The target was an HTH cro/C1-type domain-containing protein.

Target sequence: MNANQVRQYRQIKGWSQQELAQRIEVARQTINLIENNRYNPTLLLCIKLAHALDTDLNSLFWQGNEHEQITE

Starting nanobody, numbered sequentially along the chain: EVQLVESGGGLVQPGRSLTLSCAASGFTVIGKTSGWYRQAPGKQRELVAAIFRTRTNYADSVKGRFTISRDNAKNSIYLQMNSLRPEDTALYYCAAIKSTDDDDRYYWGQGTQVTVSS

In silico complex, binder last:
Amino acid sequence: MNANQVRQYRQIKGWSQQELAQRIEVARQTINLIENNRYNPTLLLCIKLAHALDTDLNSLFWQGNEHEQITE
Amino acid sequence: EVQLVESGGGLVQPGRSLTLSCAASGFTVIGKTSGWYRQAPGKQRELVAAIFRTRTNYADSVKGRFTISRDNAKNSIYLQMNSLRPEDTALYYCAAIKSTDDDDRYYWGQGTQVTVSS
Repeated sequence: MNANQVRQYRQIKGWSQQELAQRIEVARQTINLIENNRYNPTLLLCIKLAHALDTDLNSLFWQGNEHEQITE
Repeated sequence: EVQLVESGGGLVQPGRSLTLSCAASGFTVIGKTSGWYRQAPGKQRELVAAIFRTRTNYADSVKGRFTISRDNAKNSIYLQMNSLRPEDTALYYCAAIKSTDDDDRYYWGQGTQVTVSS
């Protein structure tokens, strides 16, 4: 699974995983798995994430965490 | 031991400026999301500004007036508050996030009081 920026975009919004999960109507643990690169979201779920986080799919999923510490 | 120490609060007149500082020890702010929160009496703590690398987010009520920044060499984050209003009166907290596999772990300072009186 490719790395993604979901955690970072969620954190700068000041949201918990639970808050993001509620906004896009998934379980909190689904968000946790996506953030840890252990779940490959459907395209629909990726679109919901981009809308909720006020960004686009490229920003969220294209580059991953290449410029950031992995120890997050 | 992780510590966040805020400074720079005080009593100011409306329209004036303040700069808040937050010095971190026991972990580095590099590569982590950091931010400023505030809590007015009788209200819930709310996000004011957050920063991760070059990305920032601001509460709508402070956009254009407040600027968050980070100095990696000093392991510190700052909040420049311009055009202060009475509504900005609150206890301001520095926060930093160390993510875990389960969720975020928030570290908080003790807060610095900002009072804007007219």

All structures and binding changes here were computed predictions, not laboratory measurements.

The first step substituted I to P at position 51, in the binder's CDR2. As I read the prediction, this was a large loss for binding. I51 had only grazed target I12, yet the variant could not be placed reliably, perhaps because proline distorted the strand supporting CDR2. The starting design remained the baseline.

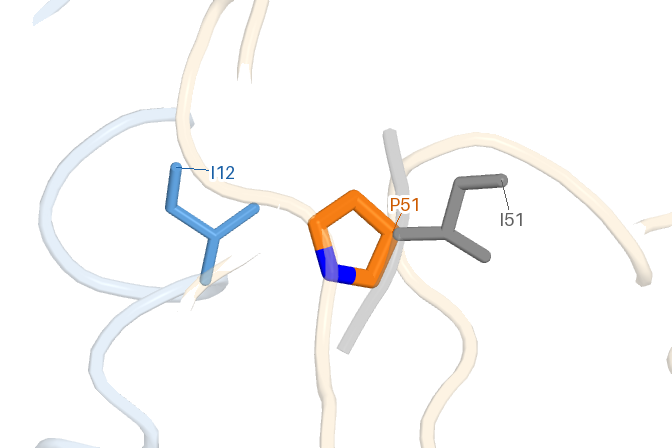
I to P at position 51 on the earlier pose, with the old side chain gray, the new one orange and target I12 blue. Each close-up shows one of several predicted models, with close polar atoms joined by dashes; a bond that most other predictions lack is treated as absent in the text.

With A to T at position 50, in CDR2, affinity was estimated to be close to the baseline's. Threonine kept alanine's packing on target I12 and added a hydrogen bond to its backbone, without evident benefit. Alanine was retained.

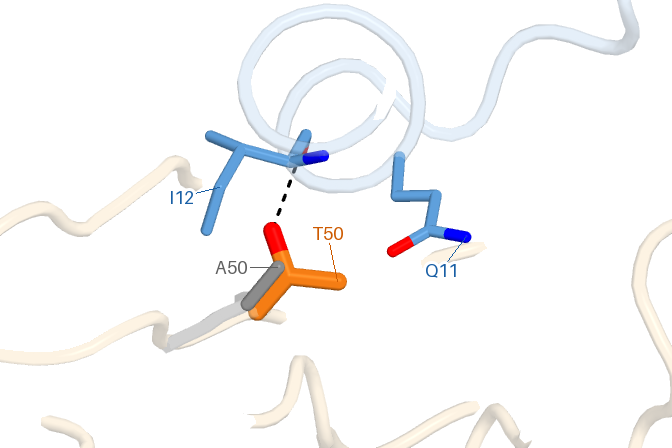
A to T at position 50, beside target Q11 and I12.

Set against the baseline, D to F at position 104, in CDR3, was predicted to perform far worse. Aspartate had formed a salt bridge with target R10 and a hydrogen bond with Q11. Phenylalanine's side chain could supply neither, and no dependable binding arrangement emerged.

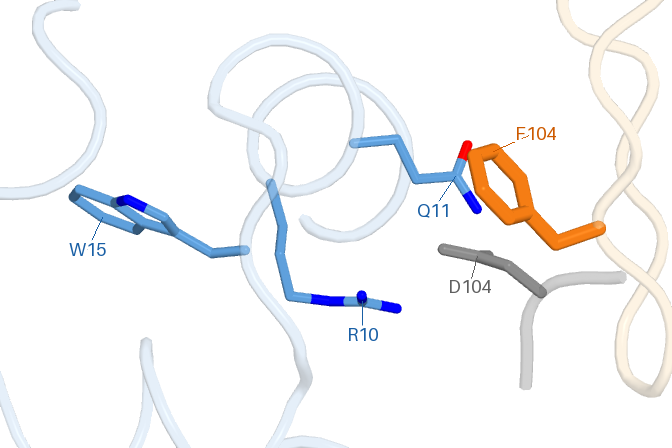
D to F at position 104, with target R10, Q11 and W15.

Applied together, T to A at position 33 in CDR1 and F to M at position 52 in CDR2 were predicted to be highly detrimental. T33 had hydrogen-bonded to target Q11 and packed against Q11 and I12, while F52 lay against Q8. Removing both hydroxyl and ring left no convincing complex, though neither could be blamed alone.

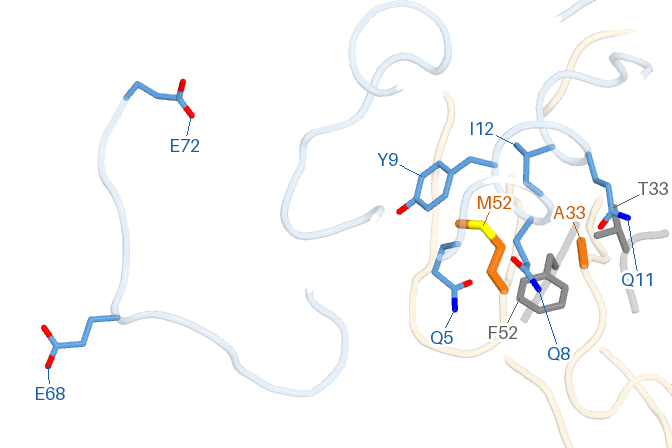
T to A at position 33 and F to M at position 52, near target Q8, Q11 and I12.

In the CDR3 variant with D to S at position 101 and D to R at position 103, modelled binding was far weaker, with no reliable placement. The D101 backbone had hydrogen-bonded to target N32 and N36, and D103 had paired with target R28. Reversing the charge beside R28 plausibly caused repulsion, but that substitution was not tested alone.

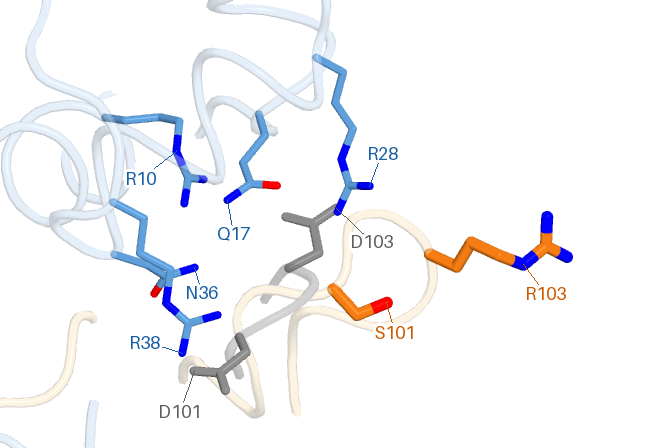
D to S at position 101 and D to R at position 103 on the earlier pose, near target R28 and N36.

The predicted affinity conferred by R to L at position 55, in CDR2, exceeded the baseline's. Leucine gave up a hydrogen bond to target Q5 and a salt bridge with E68, but still packed against Y9. A compact hydrophobic side chain apparently suited this aromatic neighbour better. The variant became the baseline.

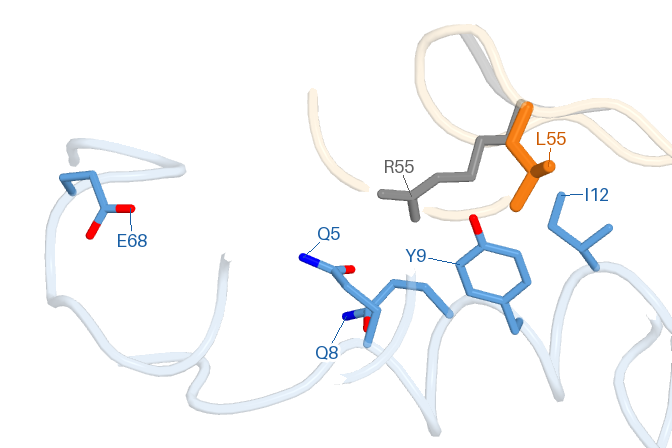
R to L at position 55, with target Q5, Y9 and E68.

I read L to Y at position 55 as a predicted loss for binding. Both residues rested against target Y9, so the contacts did not explain the difference. Leucine stayed.

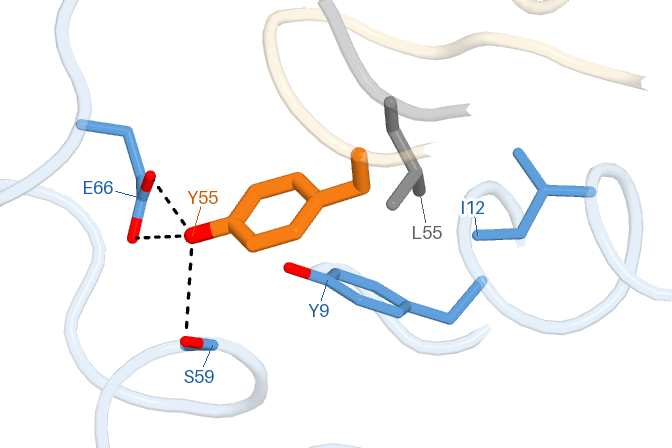
L to Y at position 55, beside target Y9 and I12.

For F to Y at position 52 with D to G at position 103, estimated affinity was higher than the baseline's. Tyrosine kept the packing on target Q8 but not I12. D103 by then had no stable contact, and glycine only brushed target Q17 and N32. Binder D104 stopped packing on Q11, while binder D102 gained a salt bridge with target R28, possibly through a more flexible CDR3. Both substitutions were carried forward, their separate effects unknown.

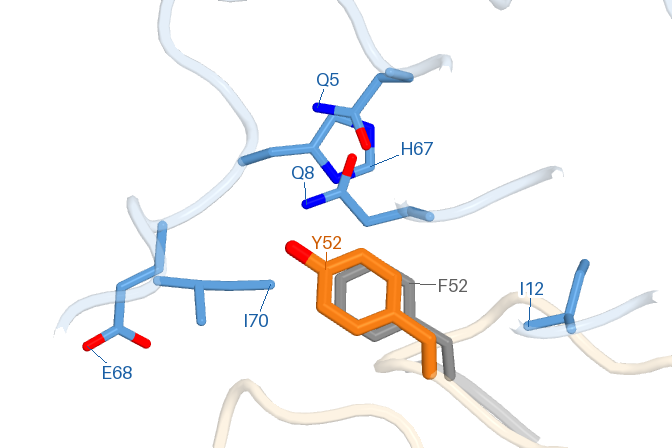
F to Y at position 52, near target Q8, I12 and H67.

The pair R to N at position 53 in CDR2 and I to N at position 97 in CDR3 was predicted to underperform the baseline. Position 53 lost a faint contact with target H67, and N97 scarcely reached Q11, where isoleucine had packed. Binder L47 left target K13, and binder S99 left R7 and Q11. New CDR3 hydrogen bonds to target Q11 and Q17 apparently did not compensate.

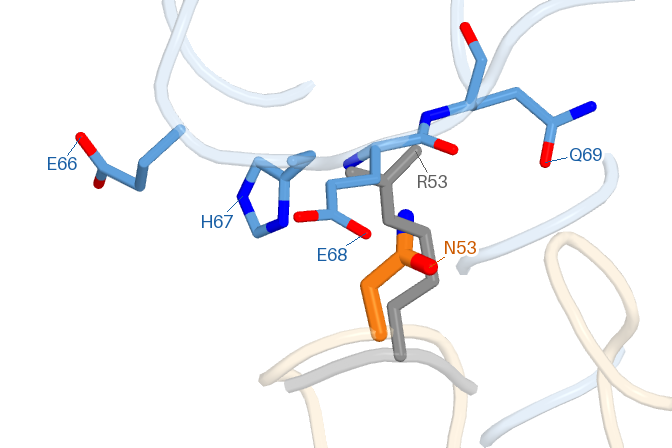
R to N at position 53, near target H67 and E68.

Applied to this binder, R to G at position 53 was predicted to be beneficial. Arginine had merely skimmed target H67, whereas the glycine backbone hydrogen-bonded to E68. Binder I30 and G31 also engaged E68, and binder Y52 packed against H67. Removing the side chain probably let the target's C-terminal tail settle against CDR1 and CDR2. This became the baseline.

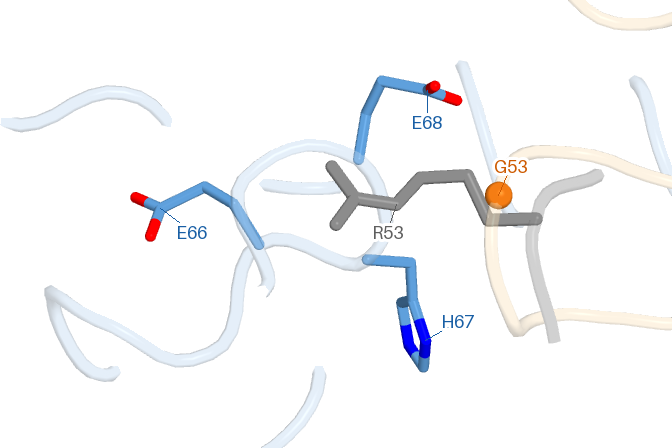
R to G at position 53, with target E66, H67 and E68.

With D to L at position 104, the modelled bond with the target was much weaker, and no trustworthy complex formed. Like phenylalanine, leucine could not reproduce the salt bridge to target R10 or the hydrogen bond to Q11, suggesting that this site needed the carboxylate.

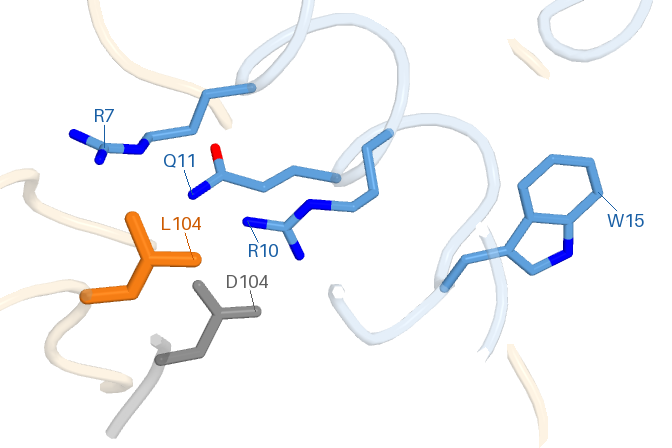
D to L at position 104, beside target R10 and Q11.

The computed affinity conferred by G to R at position 31, in CDR1, trailed the baseline's. The backbone hydrogen bond to target E68 gave way to a glancing contact with T71, and binder I30 and Y52 lost their packing on the tail. A side chain here seemed to obstruct the tail's approach.

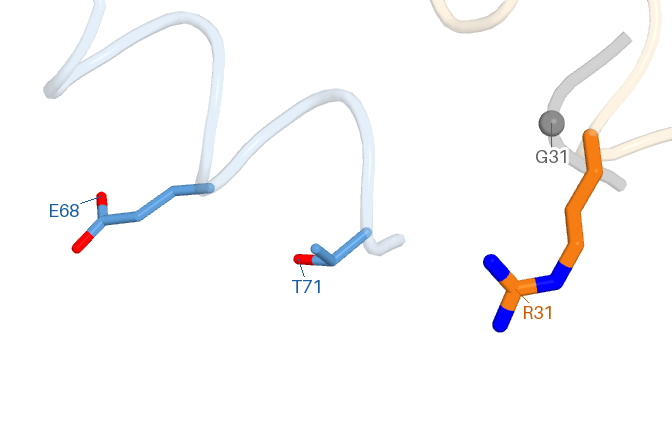
G to R at position 31, with target E68 and T71.

As I saw it, G to M at position 31 with L to I at position 55 was a large predicted loss. Methionine found no lasting partner, and isoleucine kept target Y9 and I12 but lost leucine's contacts with Q8 and H67. Binder I30, G53 and T54 also lost contacts with the tail.

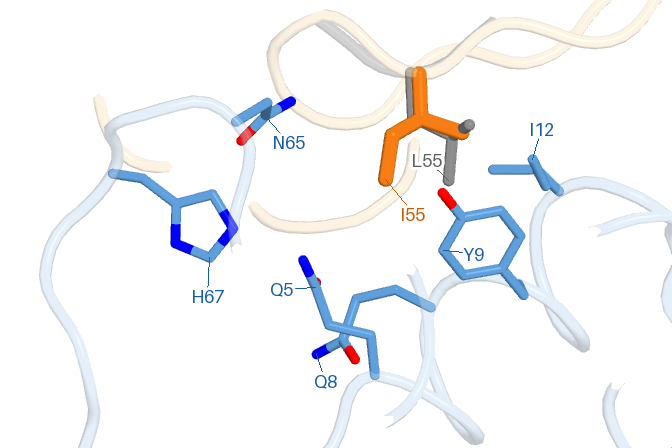
L to I at position 55, near target Q8, Y9, I12 and H67.

The CDR2 variant with T to F at position 54 and L to Y at position 55 had an estimated affinity far below the baseline's. Threonine had held target H67 through backbone and side-chain hydrogen bonds, while phenylalanine made no stable contact. Tyrosine packed only against target Y9, and CDR1 released E68. The two rings may have crowded out the tail.

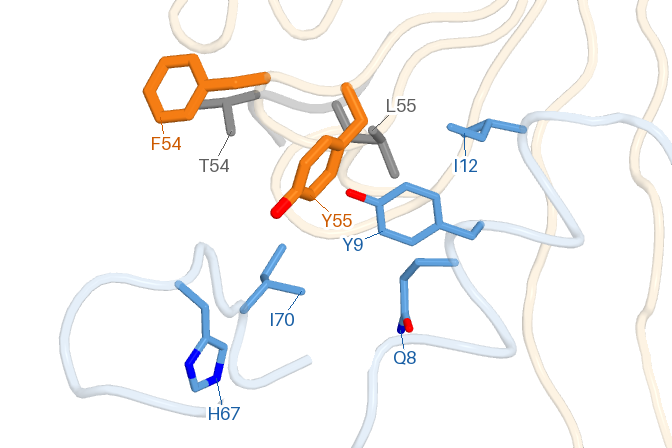
T to F at position 54 and L to Y at position 55, near target Y9 and H67.

On its own, L to I at position 55 was predicted to underperform the baseline. Packing again shrank to target Y9 and I12, and binder G53 and T54 lost hydrogen bonds to the tail. Since these side chains differ in branching, shape seemed to matter alongside hydrophobicity. The larger loss with M31 present suggested that methionine had added its own cost.

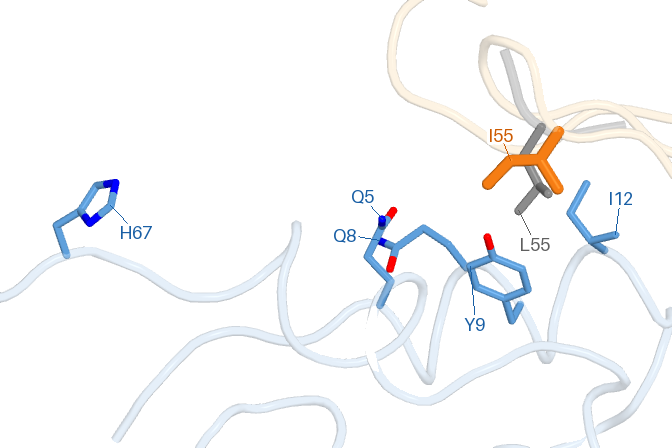
L to I at position 55, with target Q8, Y9, I12 and H67.

Applied jointly, G to Q at position 53 and D to E at position 102, in CDR3, were predicted to be detrimental. Position 53 lost its hydrogen bond to target E68, and binder I30, G31 and Y52 lost tail contacts. The longer glutamate kept the charge but made a backbone hydrogen bond to target R28 instead of the salt bridge. Either change could have contributed.

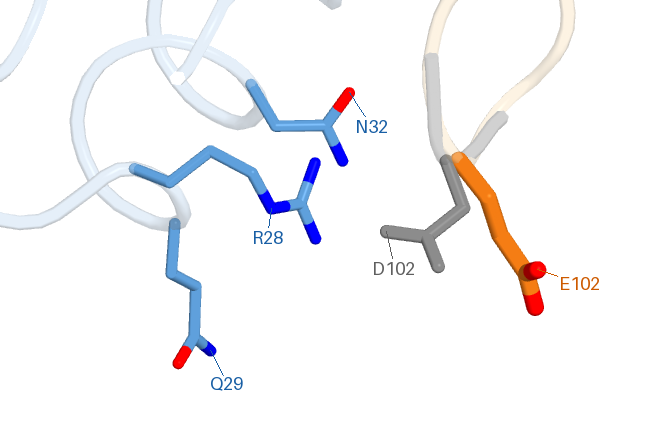
D to E at position 102, beside target R28, Q29 and N32.

In the variant with I to S at position 97 and D to R at position 101, modelled binding was far weaker. The small serine hardly met target Q11. R101 kept the backbone bonds to target N32 and N36 but brought positive charge near R38, probably unfavourably. Binder L47 and S99 lost their contacts, although binder T100 gained a backbone bond to target R7.

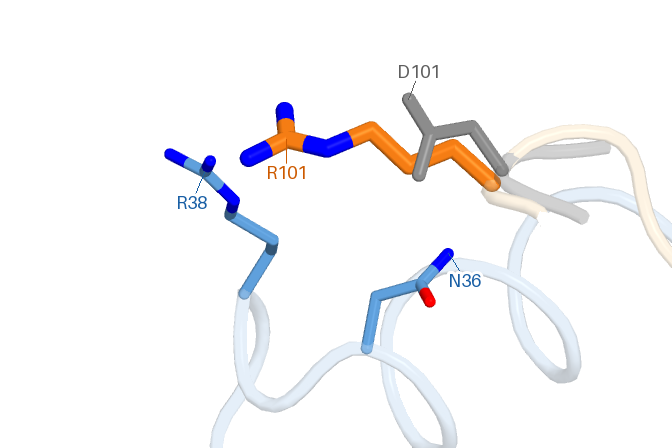
D to R at position 101, with target N36 and R38.

The expected affinity conferred by G to V at position 31 fell below the baseline's. Valine packed against target I70, but binder positions 31 and 53 lost their backbone bonds to E68, and binder Y52 left the tail. The hydrophobic contact apparently could not replace that network.

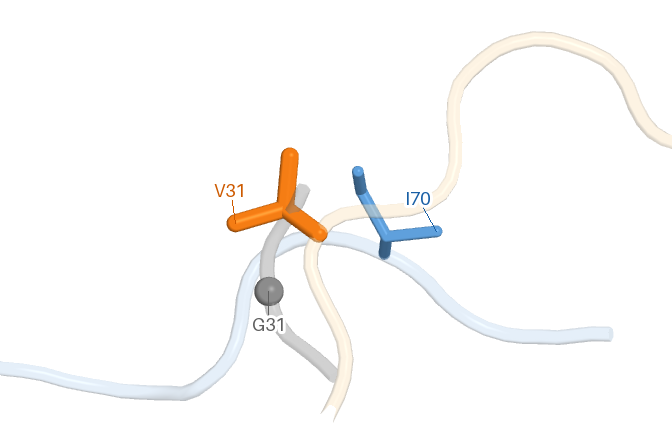
G to V at position 31 beside target I70, with the old binder laid onto the new pose.

To my eye, I to F at position 51 was a large predicted loss, leaving no credible placement. Isoleucine's marginal contact with target I12 did not explain this. As with proline, disturbed support for CDR2 seemed likelier.

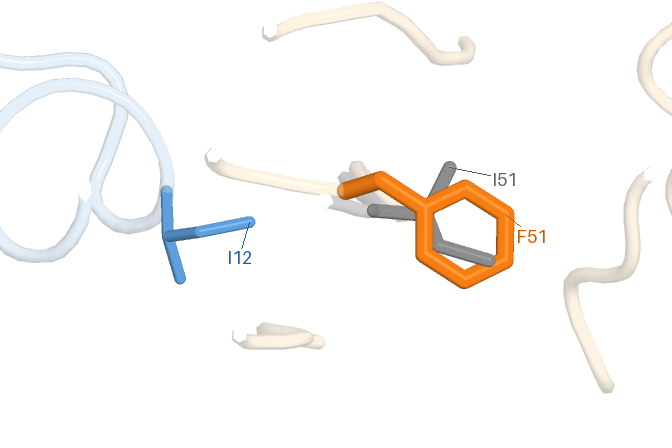
I to F at position 51 on the earlier pose, beside target I12.

The best design combined F to Y at position 52, R to G at position 53, R to L at position 55 and D to G at position 103. It was predicted to bind far better than the start, with moderate confidence in its interface.

Its sequence: EVQLVESGGGLVQPGRSLTLSCAASGFTVIGKTSGWYRQAPGKQRELVAAIYGTLTNYADSVKGRFTISRDNAKNSIYLQMNSLRPEDTALYYCAAIKSTDDGDRYYWGQGTQVTVSS

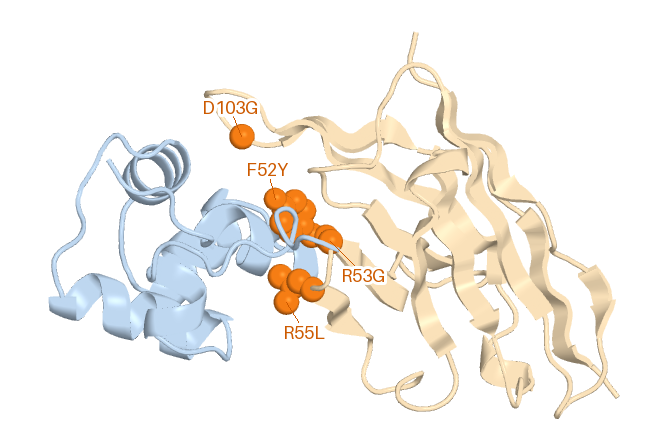
The final complex, with the target pale blue, the binder pale orange and side chains differing from the start as orange spheres.

Along the target helix from R7 to K13, the predictions favoured close packing by binder L47, A50, Y52, L55 and I97, with hydrogen bonds from T33, N57 and S99. In CDR3 they favoured aspartates at 102 and 104, facing target R28 and R10, and backbone bonds from D101 to N32 and N36. At target H67 and E68 they favoured room for a close approach: binder glycines at 31 and 53 and a hydrogen-bonding T54, supported by I30 packing and a salt bridge from framework R70.

They argued against hydrophobic residues at binder position 104, side chains at 31, isoleucine or tyrosine in place of L55, and proline or phenylalanine in place of I51. Less certainly, because the evidence came from paired substitutions, they also disfavoured polar residues at 97 and positive charge at 101 or 103, near the target's arginines.